Designing a small binder for peptidase M23

The target is a Streptomycetaceae protein annotated as peptidase M23, and the sequence here may be just one domain of it.

The target sequence: MPASAASIPGGAQQFCGSQICLYYHSSEQGAQWVANDAEWGDLSGQTFNAQGNFGNVWDGYGQAIRNNAASVANGGYDTVYVYVYRAVDGWGPYDSVGAGGYGNLVNTWNNEASYSIYNHG

The starting design, a 68-residue minibinder: VSDDYPLLAEARRADGSRREFYALSARRVLVIGIDPNGRPAENTGKHDDLDDQLAYLAEDNGYEVFLA

Predicted structure:
């Protein structure tokens, strides 16, 4: 298997203030959502509620994040898994992003519902 | 099925994974993902992100990408 999206050490702590940030656009562009819970969360009912960092920084602001995020950053120190389904629906397929990593979602590109620092696959 | 939507691109990887990208509208892309275990899955994305996503698949995820 080629390199995953999850392996750029040291970078995301400089711009993502939480264990996980989700972005409306690919390449960490667009408005963002910054997770309050560092361990896991359900993305239902959450919105892109913060200005982005890198370009088109208000695109998607106020829109729901569930099934609407294109990229992810991990400003924490654990691997984060982004899942297609909510926890109550069995988590499902996922993308992983290592500590300090960032990149586009692939398996969950615009199709994500939850995240966790634990691998539920 | 996506028979009514134009194909924009296809991506394939050595493990048998493939993704097909269709023009759902001017603003939205329909994505059909097929993994080695055979189940197709559908989702949509933003058309503005398509070129970036295709480049990411090719450069960072090991896909060969074919534009329609």
């Amino acid at each position: 298997m080629p390199a995953s999206a999850a392996s750029i050490p040291g970078g995301a702590q400089q711009f993502c203030g939480s264990q996980i940030c989700l972005y409306y656009h690919s390449s960490e562009q667009g408005a963002q959502w910054v997770a309050n819970d560092a361990e896991w969360g359900d993305l239902s009912g959450q919105t892109f509620n913060a200005q982005g960092n890198f370009g088109n920084v208000w695109d998607g602001y106020g829109q729901a994040i569930r099934n609407n995020a294109a990229s992810v950053a991990n400003g924490g120190y654990d691997t984060v898994y982004v899942y297609v389904y909510r926890a109550v629906d069995g988590w499902g397929p996922y993308d992983s992003v290592g500590a300090g990593g960032y990149g586009n979602l692939v398996n969950t590109w615009n199709n994500e519902a939850s995240y966790s620092i634990y691998n539920h696959g | 099925v996506s028979d009514d939507y134009p194909l924009l691109a296809e991506a394939r990887r050595a493990d048998g994974s493939r993704r097909e990208f269709y023009a759902l509208s001017a603003r939205r892309v329909l994505v059909i993902g097929i993994d080695p275990n055979g189940r197709p899955a559908e989702n949509t994305g933003k058309h503005d992100d398509l070129d970036d996503q295709l480049a990411y698949l090719a450069e960072d995820n090991g896909y060969e990408v074919f534009l329609a």

The site consists mostly of loops. On one side the target offers the largely polar Y24, H25, S26, S27 and N68. On the other, its stretch from G103 to N111 mixes asparagines with the hydrophobic V106 and W109. The binder meets this surface with a helix and neighbouring strands. All the structures and binding outcomes that follow are computed, and none is measured.

What happens when the binder takes the swaps N43→M and Q53→T? Predicted affinity falls sharply. N43, on the fourth strand, hydrogen-bonds to the backbone of target W109, while Q53, on the helix, bonds to target N104, W109 and the L105 backbone. The candidate has no reliable placement. Methionine lacks the amide and threonine the reach, so either could be responsible.

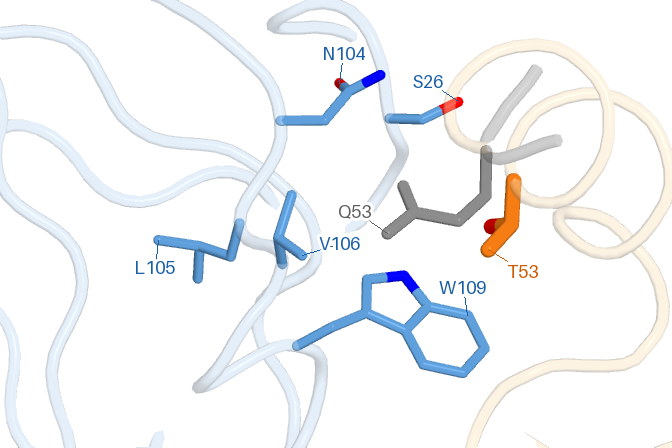
Q53→T is shown near target N104, L105 and W109, with the old side chain gray, the new one orange and target residues blue. Only one of the repeated predictions is pictured each time, with dashes for its possible hydrogen bonds; the text goes by what most predictions agree on, which may be fewer bonds.

How does the starting design respond to G33→H with Y56→S? It ranks far lower. G33, on the third strand, has no steady contact, but helix residue Y56 lies against target G103, N104 and V106. Serine cannot cover that area, which may explain why no clear binding position emerges.

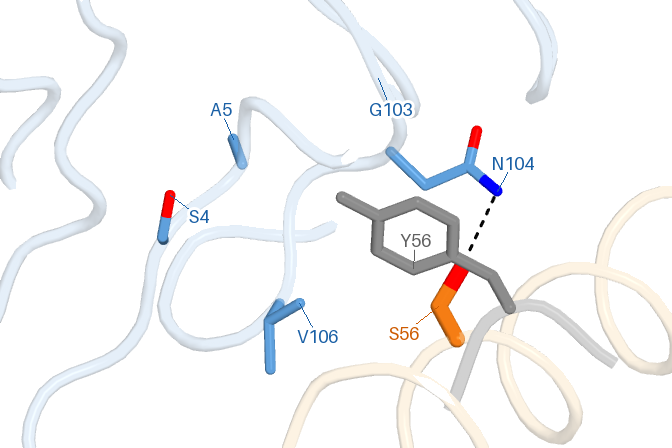
Y56→S is shown beside target G103, N104 and V106.

And if the swaps are R19→K and N61→Y? Predicted affinity rises, and this candidate becomes the working design. On the second strand, R19's hydrogen bond to target N107 gives way to a lysine that grazes V106. On the helix, N61 only brushes target A3 and V106, whereas tyrosine rests against V106. Binder Q53 also gains a bond to target S26. Covering the valine plausibly helps, though neither swap is tested alone.

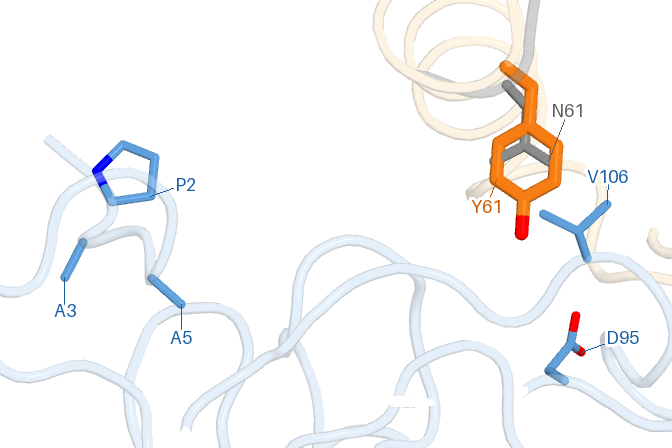
N61→Y appears with target A3, D95 and V106.

What do two glutamates, K46→E and Y56→E, do? They are predicted to weaken binding greatly. K46, on the fourth strand, lies along target Y24 and hydrogen-bonds to N68, N110 and the backbones of Y24 and N68. Glutamate can neither donate those bonds nor replace the ring of binder Y56, likely reasons why the candidate fails to dock convincingly.

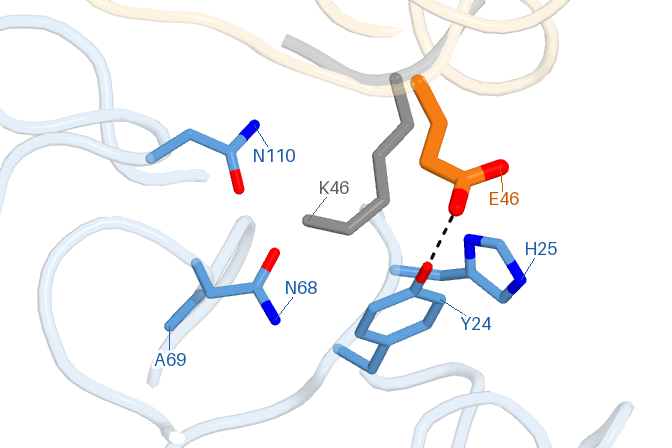
K46→E is drawn among target Y24, N68 and N110.

Where does a candidate with R27→E, G45→M and K46→F rank? Far lower, and its placement is uncertain. Binder loop residue R27 has no steady contact, and G45 only skims target W109 and N110. Phenylalanine cannot make the lysine's hydrogen bonds, but added bulk at position 45 or the charge reversal could also matter.

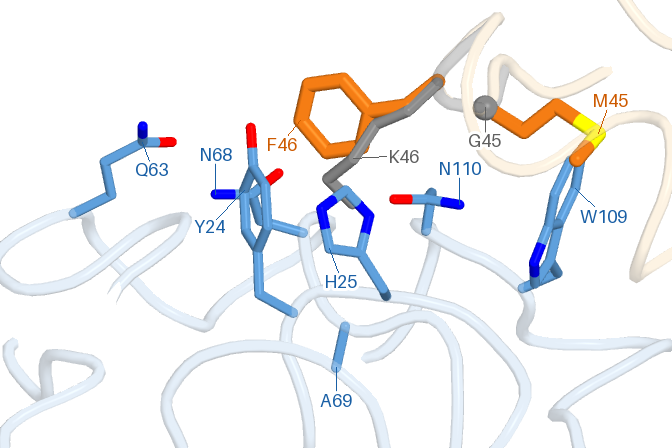
K46→F and G45→M are overlaid on the earlier pose near target Y24, N68 and W109.

What about T44→S with G45→M? The result is a large predicted loss. Both fourth-strand residues lightly touch target W109 and N110 beforehand, and no dependable complex forms afterwards. Methionine may crowd a spot where glycine fits, or serine may support the strand less well.

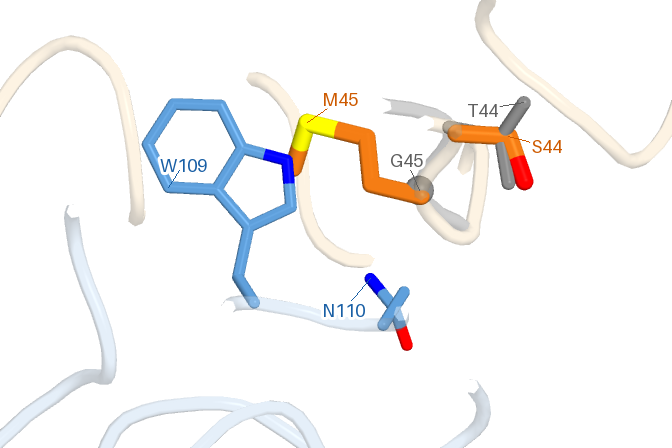
G45→M and T44→S are shown beside target W109 and N110.

How do A41→P and D60→E fare? Predicted affinity increases, and both join the working design. Binder A41 has no steady contact, but proline in this loop nestles against target V84 and P93, a reasonable nonpolar match. Binder E42 gains a backbone bond to target N111, while N43 loses its bond to W109. Helix position 60 makes no steady contact with either side chain, so its share is unclear.

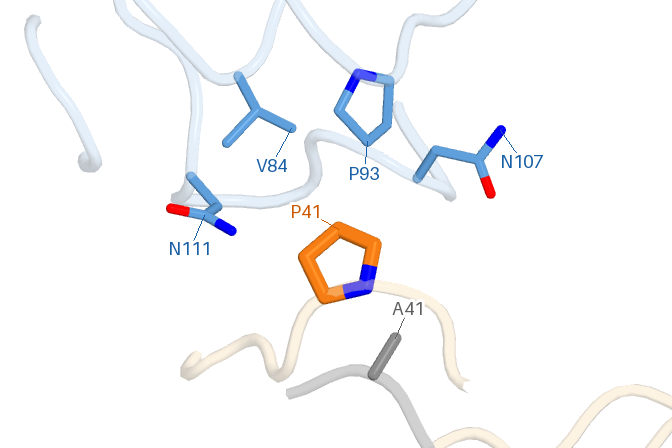
A41→P appears near target V84, P93 and N111.

What follows from D4→R together with the reversal E60→D? Predicted affinity decreases steeply. Neither the loop nor the helix position holds the target steadily, before or after. Elsewhere, binder P41 leaves target P93, and binder E42 and N43 lose bonds to target N111 and the N107 backbone. The effect appears indirect, and the contacts do not reveal its cause.

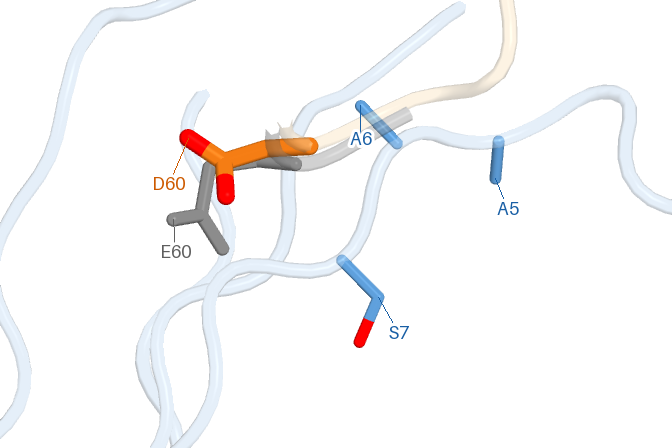
E60→D is shown with target A5, A6 and S7.

What if T44→S, D49→E and Y61→A come together? The candidate ranks much lower, with no trustworthy binding position. In the working design, T44's backbone bonds to target N110, Y61 covers V106, and helix residue D49 bonds to H25 and the S26 backbone. Glutamate may be too long for that polar niche, and alanine too small to cover the valine.

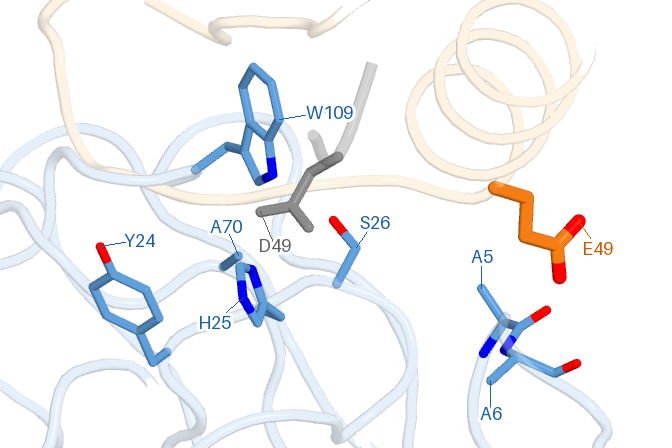
D49→E is overlaid on the earlier pose beside target H25 and S26.

And E60→D paired with R27→D? This brings a large predicted loss. Neither position has a steady contact in either form, yet binder P41 parts from target P93, and binder N43 and D49 lose bonds to the backbones of target N107 and S26. Two losses sharing E60→D suggest that glutamate matters, perhaps because it favors a helix more than aspartate does, but neither isolates it.

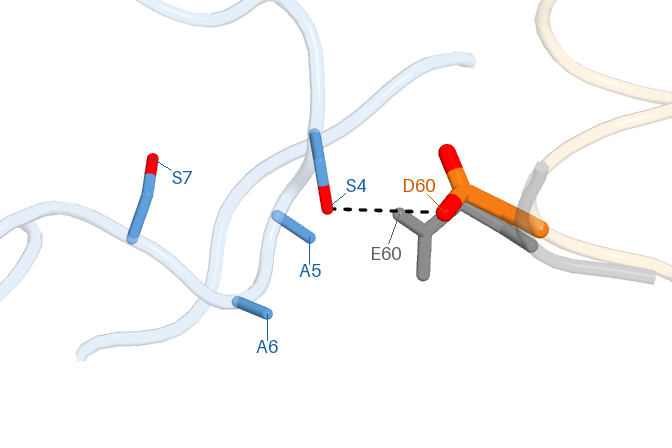
E60→D is drawn near target S4, A5, A6 and S7.

What comes of G33→H, R39→Q and H47→A? A predicted gain, and all three enter the working design. None of the old residues has a steady contact. Now H33 brushes target V106, N107 and N111, loop residue Q39 grazes P93, and helix residue A47 stays unengaged. Binder P40 settles against target P93 and N107, and N43 regains its bond to the W109 backbone, while P41 gives up P93 and E42 its bond to N111. The benefit may come from reseating this loop. Since H33 is tolerated here, Y56→S looks the likelier cause of their earlier joint loss.

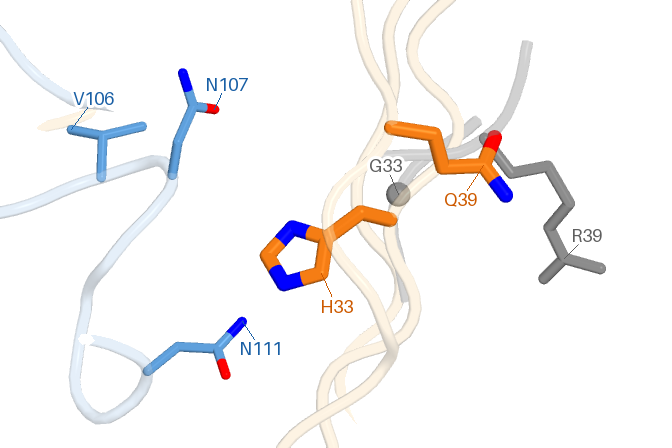
G33→H and R39→Q appear with target V106, N107 and N111.

How does the working design take G38→W, Q53→F and Y61→L? Predicted affinity falls a long way. Phenylalanine touches target V106 and W109 but forfeits the glutamine's hydrogen bonds. Leucine still meets V106, and the loop tryptophan loses glycine's faint contact with target P93. Binder P40, D52 and Y56 also lose packing against target N107, S26 and G103, respectively. Nonpolar contact seems a poor substitute for the bonds of Q53, though the other swaps may contribute.

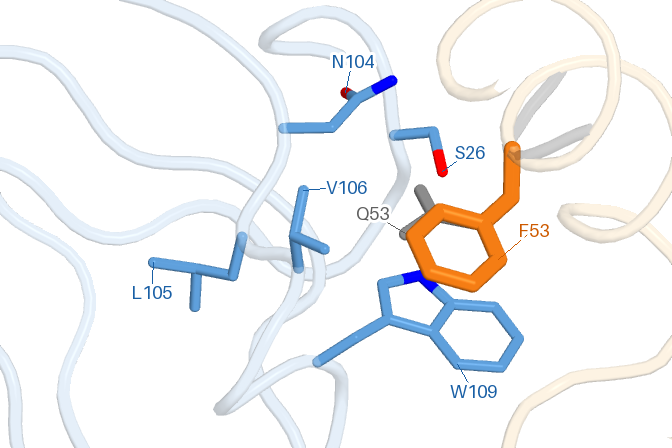
Q53→F is shown among target N104, V106 and W109.

What is the effect of F21→I with N43→L? The pair is predicted to weaken binding severely. F21, on the second strand, skims target W109, while isoleucine makes no steady contact. Leucine leans on W109 but cannot replace asparagine's bond to its backbone. The binder shifts, and its P40 and P41 lose packing against target P93, N107 and V84. That hydrogen bond may help align this design.

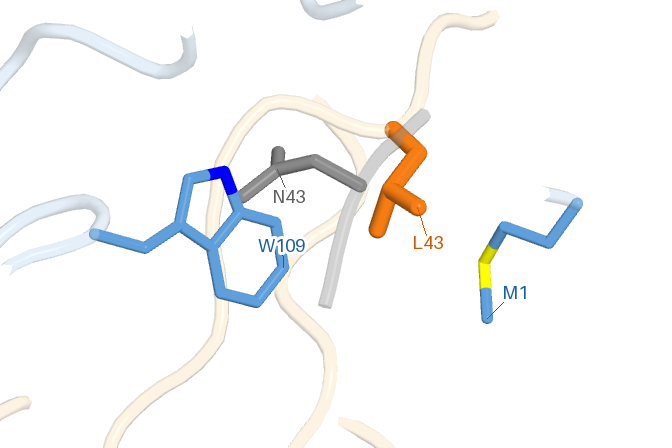
N43→L is drawn near target M1 and W109, with the old binder overlaid on the new pose.

Where do D49→T and Y61→W lead? To a far lower rank and no well-defined complex. Threonine may fail to reproduce aspartate's bonds to target H25 and S26, and tryptophan may be too bulky where tyrosine meets V106.

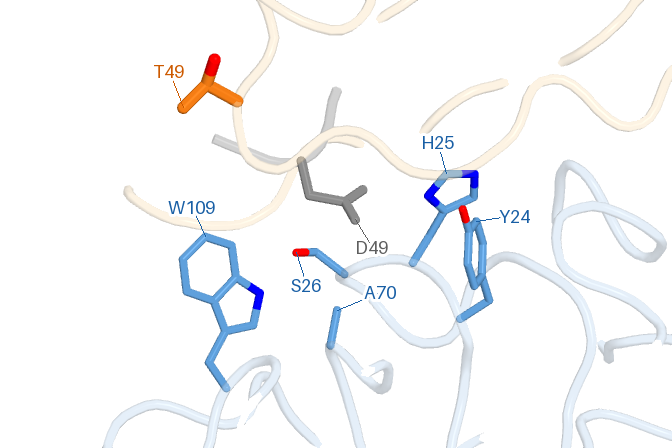
D49→T appears beside target Y24, H25 and S26.

What should we expect from P41→L, K46→P and Y56→H? Predicted affinity decreases greatly. The swaps alter three contact points: P41 at target V84 and Y85, K46 at Y24, N68 and N110, and Y56 at G103, N104 and V106. No reliable placement remains. Proline removes the lysine's amine and may distort the strand, but the blame cannot be apportioned.

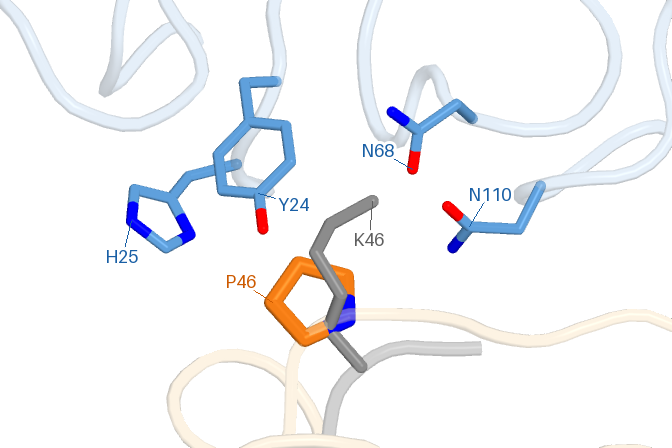
K46→P is shown with target Y24, N68 and N110.

How about D49→W with Q53→T? The predicted loss is large, and the candidate finds no convincing position. Tryptophan probably crowds target H25 and S26, where aspartate bonds, and threonine probably cannot span target N104, L105 and W109 as glutamine does.

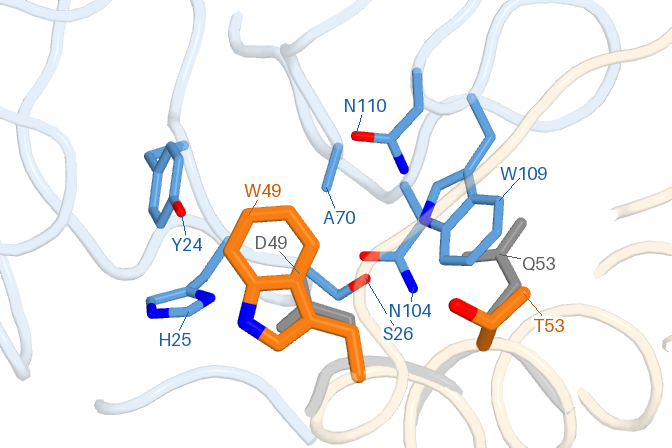
D49→W and Q53→T are overlaid on the earlier pose near target H25, S26, N104 and W109.

The best design overall carries R19→K, G33→H, R39→Q, A41→P, H47→A, D60→E and N61→Y. It ranks far higher than the start, and its interface is predicted with confidence.

Its sequence: VSDDYPLLAEARRADGSRKEFYALSARRVLVIHIDPNGQPPENTGKADDLDDQLAYLAEEYGYEVFLA

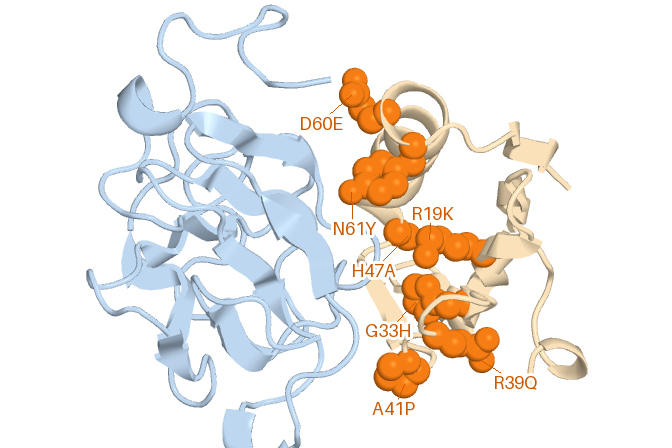
The final complex shows the target in pale blue and the binder in pale orange, with side chains that differ from the start as orange spheres.

So what does this target want from a binder? The predictions favor a polar core with the right reach: binder K46 donating bonds to target Y24, N68 and N110, aspartates at 49 and 52 facing target H25 to S27, and the amides N43 and Q53 bonding around target W109. Around that core they favor nonpolar cover, with binder V29 and V31 on target W109, binder Y56, L57 and Y61 on target V106, and binder P40 and P41 on target P93, V84 and Y85. They also lean toward keeping binder E60 and G45.

Because the swaps come in groups, these preferences are inferences. Still, the predictions favor adding contact at the edges, and they argue against trading the core's hydrogen bonds for hydrophobic bulk or replacing the tyrosines at binder positions 56 and 61.